# Designing an antibody Fv against a DUF406 family protein

A lone arginine stands out among the acidic side chains at this site on a DUF406 family protein from Oceanospirillales. Every structure here is computed, and every binding outcome is inferred from those structures rather than measured.

Target sequence, possibly a single domain: MIKENDITCTACNVMDIGTIIQESDTLAHMRLSGENMDTLQQTLTDLAREVENEPCEIKVIELDNGEREMAFDFSCAAEKLIFEMRARRLM

Starting Fv: VH: QVKLVESGGGVVQPGRSLRLSCEASGFLVSLNGMHWVRQAPGKGLEWVAVIWRHGSRKYYADSVKGRFTISRDNSKNTVFMQMDSLRAEDTAVYYCHRPPNKYDPDEDYWGQGTLVTVSS VL: DIQMTQSPSTLSASVGDRVTITCRASQFISKQLAWYQQKPGKAPKLLIYKASNLKSGVPSRFSGSGSETHFTLTISSLQPDDVATYYCQEQSSRRYTFGQGTKVEIK

Folding the sequences together gives this model.
């Protein structure tokens, strides 16, 4: 679904024009490992707070192998995509 | 100029219903998360509900969940709150609120409030 | 759900005094905290957003600081016009919880 000319909302409209974007595709997953997991978790949390317009819900799951999985549920797909793009540079 | 105007408050008996309205001017309710906040006489502020711009996601305080419904009509630039099964504890001034957001972080809009009194 | 604990509940000070109000969150909220001023019979008024940003038009004697779970609102020199109730509000969860308020009075 393409939203009417809301181009000024960059977080919400970056990928809407001429693309196949599911508005319900708001969930980002990140898997953390290594010595600096606490620092990376904080960095990704800070990034989510920077990207969000409405509050992103963040859940952290400790895995059996000592790694962590973080789930970020954004208010719209555009925010999720921007977060993923920027998070890639941190991983 | 941005303005929020609440209406629909009044005196009702417990168990009855009221519908509050919040008409916005100077911005579009369709593009903003819109909130209701209430304040019982002599008490502090209590957040009540929100409707988000995307997907029309709605969240409620536990004290009102299942009884209150937030909604909006974009053609009237108006947010509503349907309040069913009212209780004495719901007696408060109800404010419509648009808090700061990413795109307008220095701006915060409140209506004047509308009083709801629930008593027998 | 996040609980916000303000202290003190009531604060009495003289004109010119430095006043500090604290707010603690029950969980990490980053810098997602606002401070509001409310006078009797009026809607609340935003003072500080994102913990430390002064809203345009608010006197510079107001300042905010803190992050994570501990936050403060400071009035550097209390004025008669500052007699009001002050509220913190977390804006990190989807339910934007208020603190219980701090009533500031002049001695």

H: and L: mark the antibody's heavy and light chains, numbered sequentially along each; unprefixed residues are the target's. Each round alters the template, the best design so far.

## Round 1: H:W52S+H:R53I

Does H:W52S+H:R53I make this binder stickier to the target? Yes, it is predicted to be stickier. In CDR-H2, H:Trp52 rests against Glu54 and Ser75, whereas serine only grazes Glu54. H:Ile53 gives up the arginine's contact with Cys9 to lie against Glu54, hydrogen-bonding to it through its own backbone.

The binder shifts, bringing L:Phe28 onto Ile58 and costing H:Arg57 its salt bridge to Asp73. Less bulk may let the loop settle better, though neither substitution is isolated. The pair enters the template.

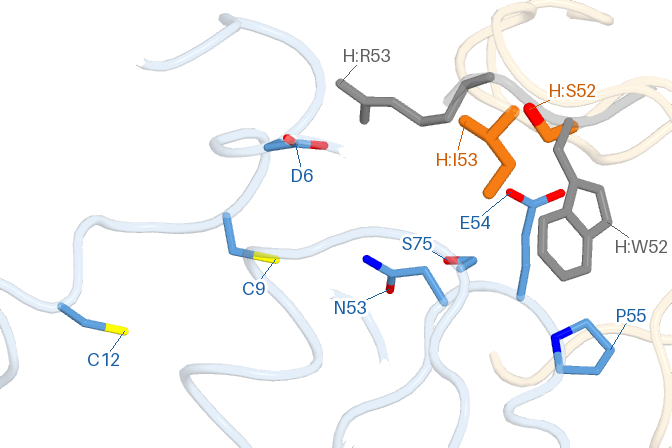
H:W52S+H:R53I near Cys9, Glu54 and Ser75, with old side chains gray, new ones orange and target residues blue. In every panel, a dashed line is a polar contact in that particular model; the text counts only contacts that most of the models share.

## Round 2: H:R57Y

What is the binding outcome of H:R57Y? Predicted binding is impaired. H:Arg57 in CDR-H2 hydrogen-bonds to the Ser75 backbone, while tyrosine merely leans on that residue. The binder moves, and H:Tyr103 loses its bond to Asn53. New bonds form elsewhere, but a flexible, positive donor seems better suited to this loop. The arginine stays.

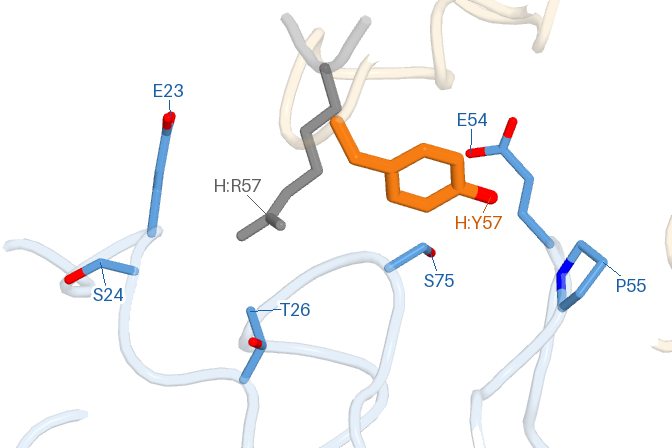
H:R57Y beside Glu23, Thr26 and Ser75.

## Round 3: L:S92N

Does L:S92N compromise recognition of the target? No, modelled recognition improves. L:Ser92 in CDR-L3 only brushes Arg49 and the Pro55 to Glu57 stretch. Asparagine hydrogen-bonds to Arg49 and the Ile58 backbone. Its amide can both donate and accept, and linking helix to strand apparently outweighs the contacts lost between L:Arg94 and Glu57 and between L:Phe28 and Thr45. The template takes L:Asn92.

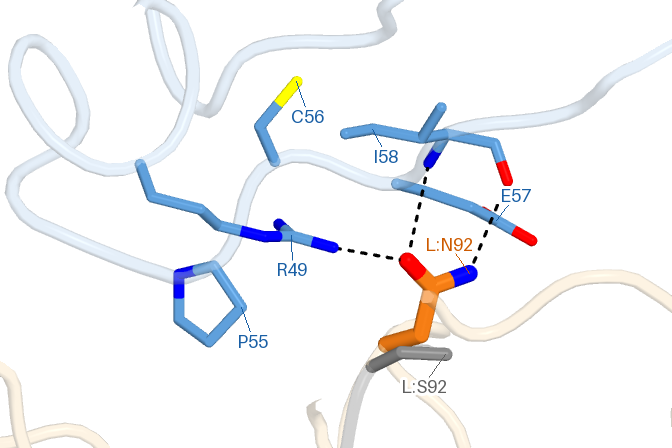
L:S92N with Arg49, Glu57 and Ile58.

## Round 4: L:N92Q+L:S93T

Does L:N92Q+L:S93T make this a better binder? No, a worse one, by prediction. Glutamine still touches Arg49 but loses the asparagine's hydrogen bonds. Next door, L:Ser93 sits against Glu57, while threonine only skims Pro55 as the binder repositions. The longer glutamine may misplace its amide, but this round cannot separate the substitutions. The template is unchanged.

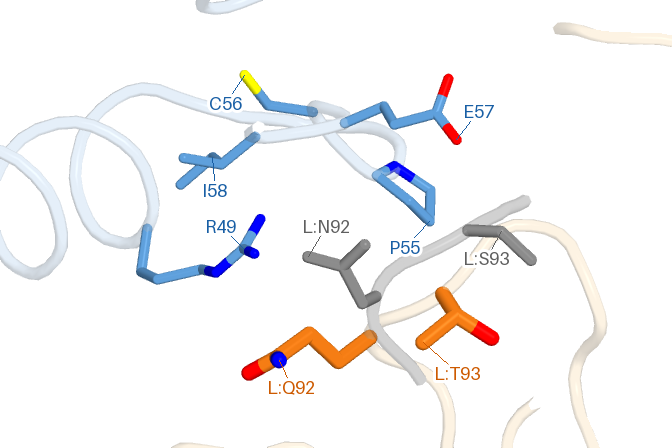
L:N92Q+L:S93T near Arg49, Pro55, Glu57 and Ile58.

## Round 5: H:I53L

After H:I53L, how well does this binder bind? Probably about as well as before, in the model. Leucine keeps both the packing and the backbone hydrogen bond to Glu54, so side-chain branching seems to matter little. Isoleucine remains.

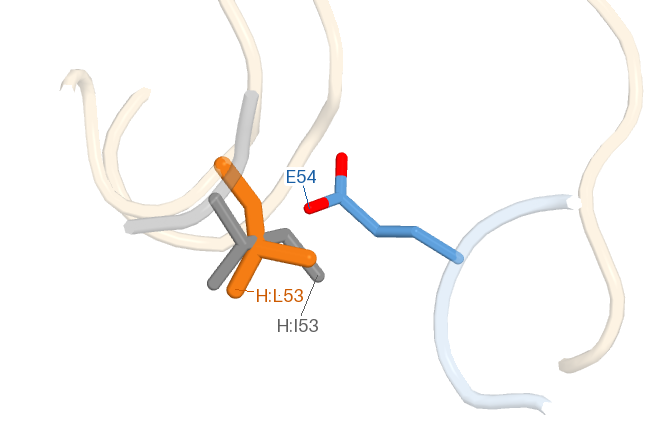
H:I53L next to Glu54.

## Round 6: H:G55Q+L:Q91W

What is the predicted binding consequence of H:G55Q+L:Q91W? None. Neither glycine nor glutamine at H:55 in CDR-H2 holds a steady target contact, and tryptophan at L:91 in CDR-L3 grazes Pro55 just as glutamine does. Contacts appear elsewhere, including a bond from H:Ser52 to Glu54, without evident benefit. Neither substitution is kept.

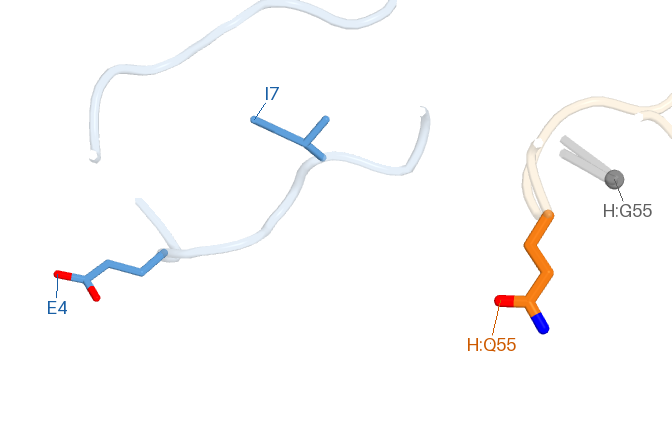
H:G55Q with Glu4 and Ile7.

## Round 7: L:F28V

Does L:F28V make the binder stickier? No, it is predicted to be far less sticky. L:Phe28 in CDR-L1 covers Ile58 and Val60, a hydrophobic patch on a strand. With valine, no reliable binding arrangement emerges. The shorter side chain presumably cannot span the patch, and phenylalanine stays.

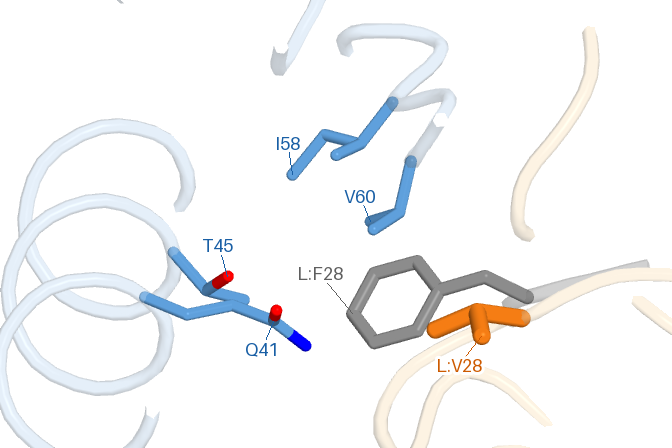
L:F28V laid onto the template's pose, near Thr45, Ile58 and Val60.

## Round 8: L:S93T

How does L:S93T alone affect binding? Computed binding improves. Threonine sits against Glu57 as serine does, and neighboring L:Arg94 regains its packing and backbone bond to Glu57, although L:Tyr96 eases off Pro55. The branched side chain may steady CDR-L3. This also points to L:N92Q as the likely liability in round 4. L:Thr93 joins the template.

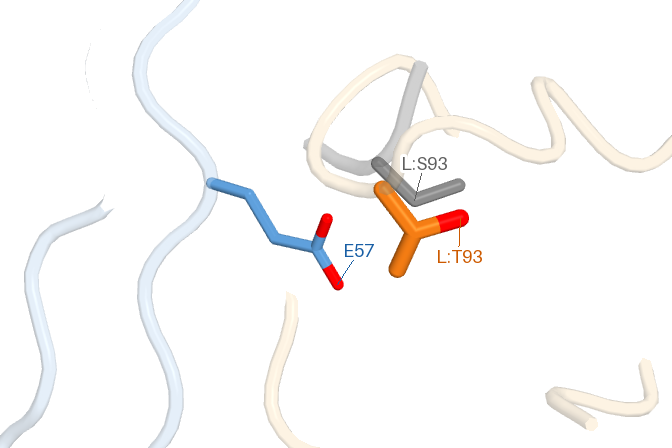
L:S93T beside Glu57.

## Round 9: L:Y96F

Does L:Y96F compromise recognition? Yes, predicted recognition suffers. Phenylalanine nestles against Pro55, which the CDR-L3 tyrosine scarcely reaches, but L:Arg94 again loses its hold on Glu57. Mirroring round 8, this suggests that contact with Glu57 is worth more than packing on Pro55. Tyrosine is retained.

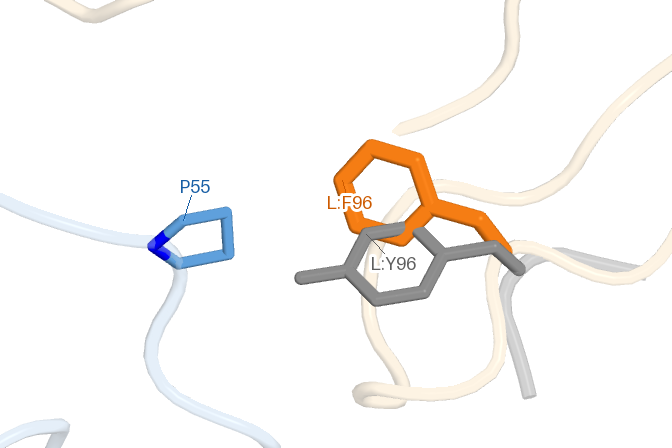
L:Y96F against Pro55.

## Round 10: H:H54K+H:S56P

Does H:H54K+H:S56P make a better binder? No, the prediction is for a far worse one. H:His54 in CDR-H2 lies against Thr8 and Cys9 and hydrogen-bonds to their backbone, while H:Ser56 only brushes the target. The variant cannot be placed with confidence. Losing the histidine ring or constraining the loop with proline could each be responsible. The template stands.

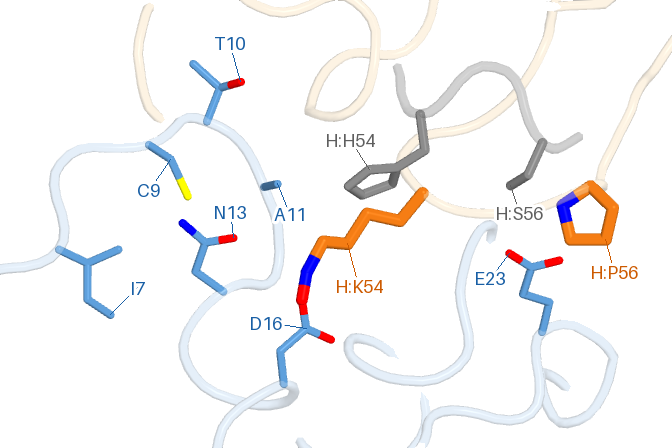
H:H54K+H:S56P near Ile7, Cys9, Thr10 and Glu23.

## Round 11: H:R57T+L:R94N

After H:R57T+L:R94N, how well does the binder bind? Probably far less well, the model suggests. In the template, H:Arg57 bonds to the backbone of Glu23 and Ser75, and L:Arg94 to that of Pro55 and Asp73 while also holding Glu57. The binder shifts, leaving threonine without a lasting contact and asparagine just grazing Glu57.

Short, neutral side chains probably lack the reach and charge for this acidic surface, though their separate costs are unknown. Both arginines stay.

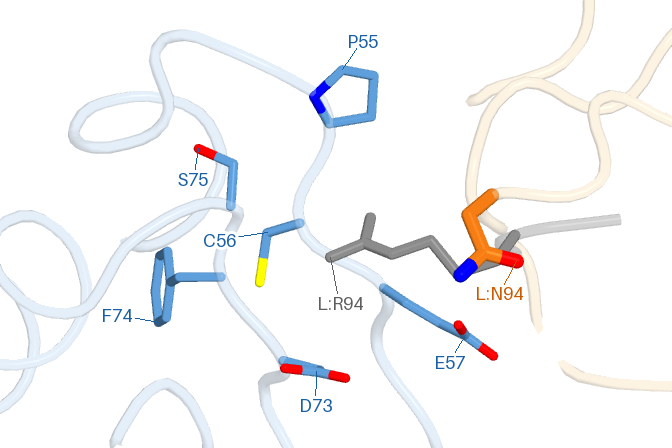
L:R94N near Pro55, Glu57 and Asp73.

## Round 12: H:I53R

What predicted effect does H:I53R have on binding? None. The restored arginine keeps isoleucine's packing and backbone bond to Glu54. With isoleucine, leucine and arginine all comparable, the bond appears indifferent to the side chain, and H:W52S becomes the likelier source of the gain in round 1. The template keeps isoleucine.

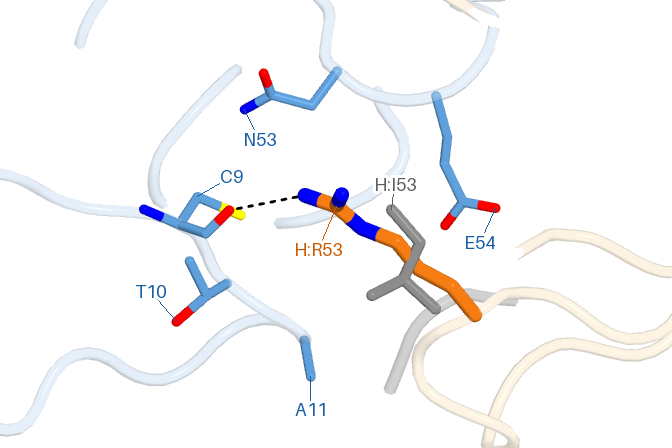
H:I53R with Cys9, Asn53 and Glu54.

## Round 13: H:H54Y+L:S30M

Does H:H54Y+L:S30M make the binder stickier? No, far less sticky, as modelled. Tyrosine touches a wider area and bonds to Asn53 and Glu79, but forfeits histidine's bonds to the Thr8 and Cys9 backbone. In CDR-L1, methionine trades serine's bond to Arg49 for contact with Ile58 and Val60.

The binder shifts, L:Phe28 leaves Ile58, and L:Arg94 loses its bond to Pro55. The added contacts seem to come at the expense of more valuable ones, and either substitution could be the cause. Neither is adopted.

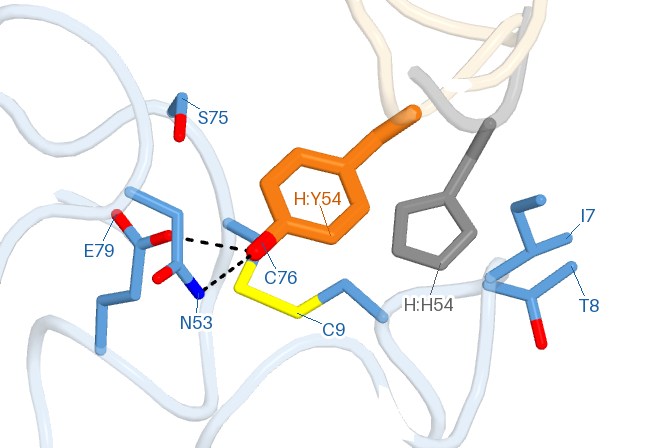
H:H54Y among Thr8, Cys9, Asn53 and Glu79.

## Round 14: L:T93R

What is the binding outcome of L:T93R? Predicted binding is severely impaired. L:Thr93 rests on Glu57, so arginine might seem a natural partner, yet the variant finds no dependable pose. There are no new contacts to explain this; excess bulk or charge beside L:Arg94 is one possibility. Threonine stays.

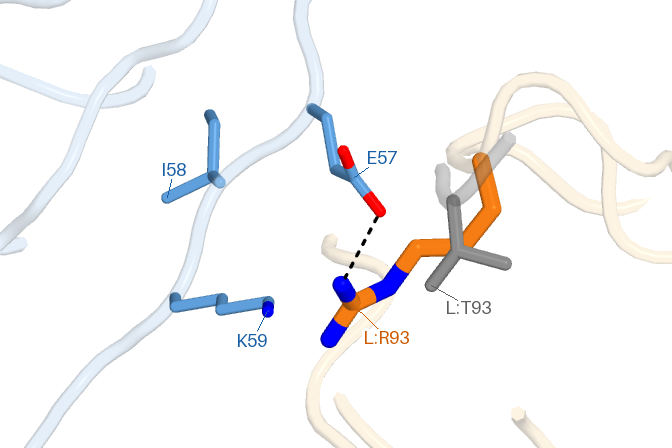
L:T93R near Glu57, Ile58 and Lys59.

## Round 15: H:L31K+L:S30D

Does H:L31K+L:S30D compromise recognition? No, computed recognition improves. At L:30, aspartate replaces serine's hydrogen bond to Arg49 with a salt bridge and also sits against Thr45. Neither leucine nor lysine at H:31 in CDR-H1 contacts the target steadily. The salt bridge is the visible explanation, but lysine could also help through long-range attraction to the acidic target. Both are carried forward.

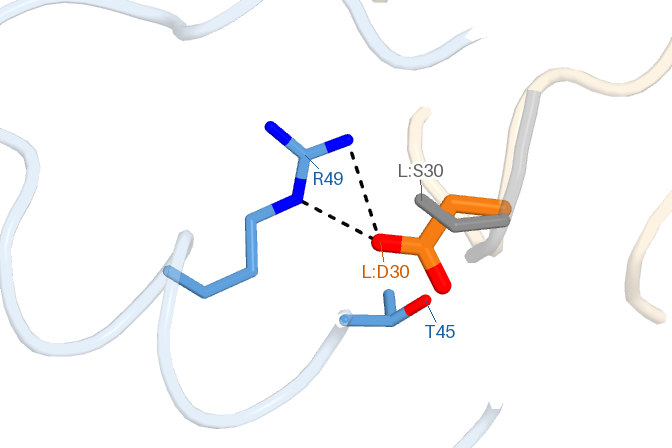
L:S30D with Thr45 and Arg49.

## The resulting design

The round 15 variant is the best overall, with a confidently modelled interface and far better predicted binding than the start. It carries H:L31K+H:W52S+H:R53I and L:S30D+L:S92N+L:S93T.

Final Fv: VH: QVKLVESGGGVVQPGRSLRLSCEASGFLVSKNGMHWVRQAPGKGLEWVAVISIHGSRKYYADSVKGRFTISRDNSKNTVFMQMDSLRAEDTAVYYCHRPPNKYDPDEDYWGQGTLVTVSS VL: DIQMTQSPSTLSASVGDRVTITCRASQFIDKQLAWYQQKPGKAPKLLIYKASNLKSGVPSRFSGSGSETHFTLTISSLQPDDVATYYCQEQNTRRYTFGQGTKVEIK

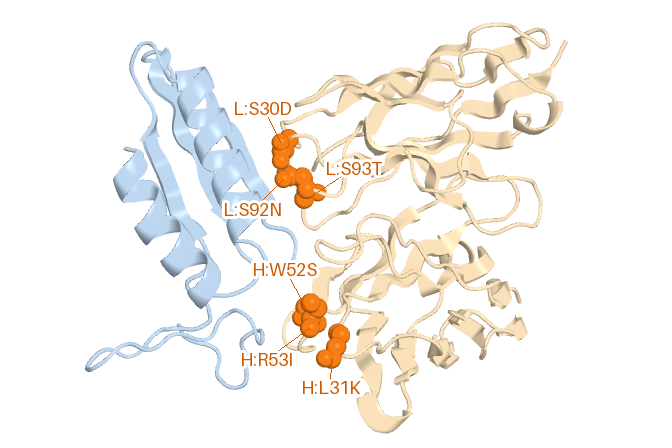
The whole final complex, with the target pale blue, the binder pale orange and side chains that differ from the start as orange spheres.

## What this target wants from a binder

On the light chain, the predictions favor polar partners for Arg49: a short amide at L:92 that also reaches the Ile58 backbone, and probably an acid at L:30. They favor a large hydrophobic ring at L:28 over Ile58 and Val60, and threonine at L:93 and tyrosine at L:96, which appear to help L:Arg94 hold Glu57.

On the heavy chain, they favor histidine at H:54 against Thr8 and Cys9, arginine at H:57 reaching the Glu23 and Ser75 backbone, and probably a small residue at H:52. H:53 tolerates varied side chains. H:Lys102 and H:Tyr103 in CDR-H3, never varied, bond to the Glu50 to Asn53 stretch.

The predictions argue against shrinking L:Phe28, lengthening the side chains at L:92 or L:93, replacing the arginines that reach target backbone, and trading well-placed hydrogen bonds for broader contact.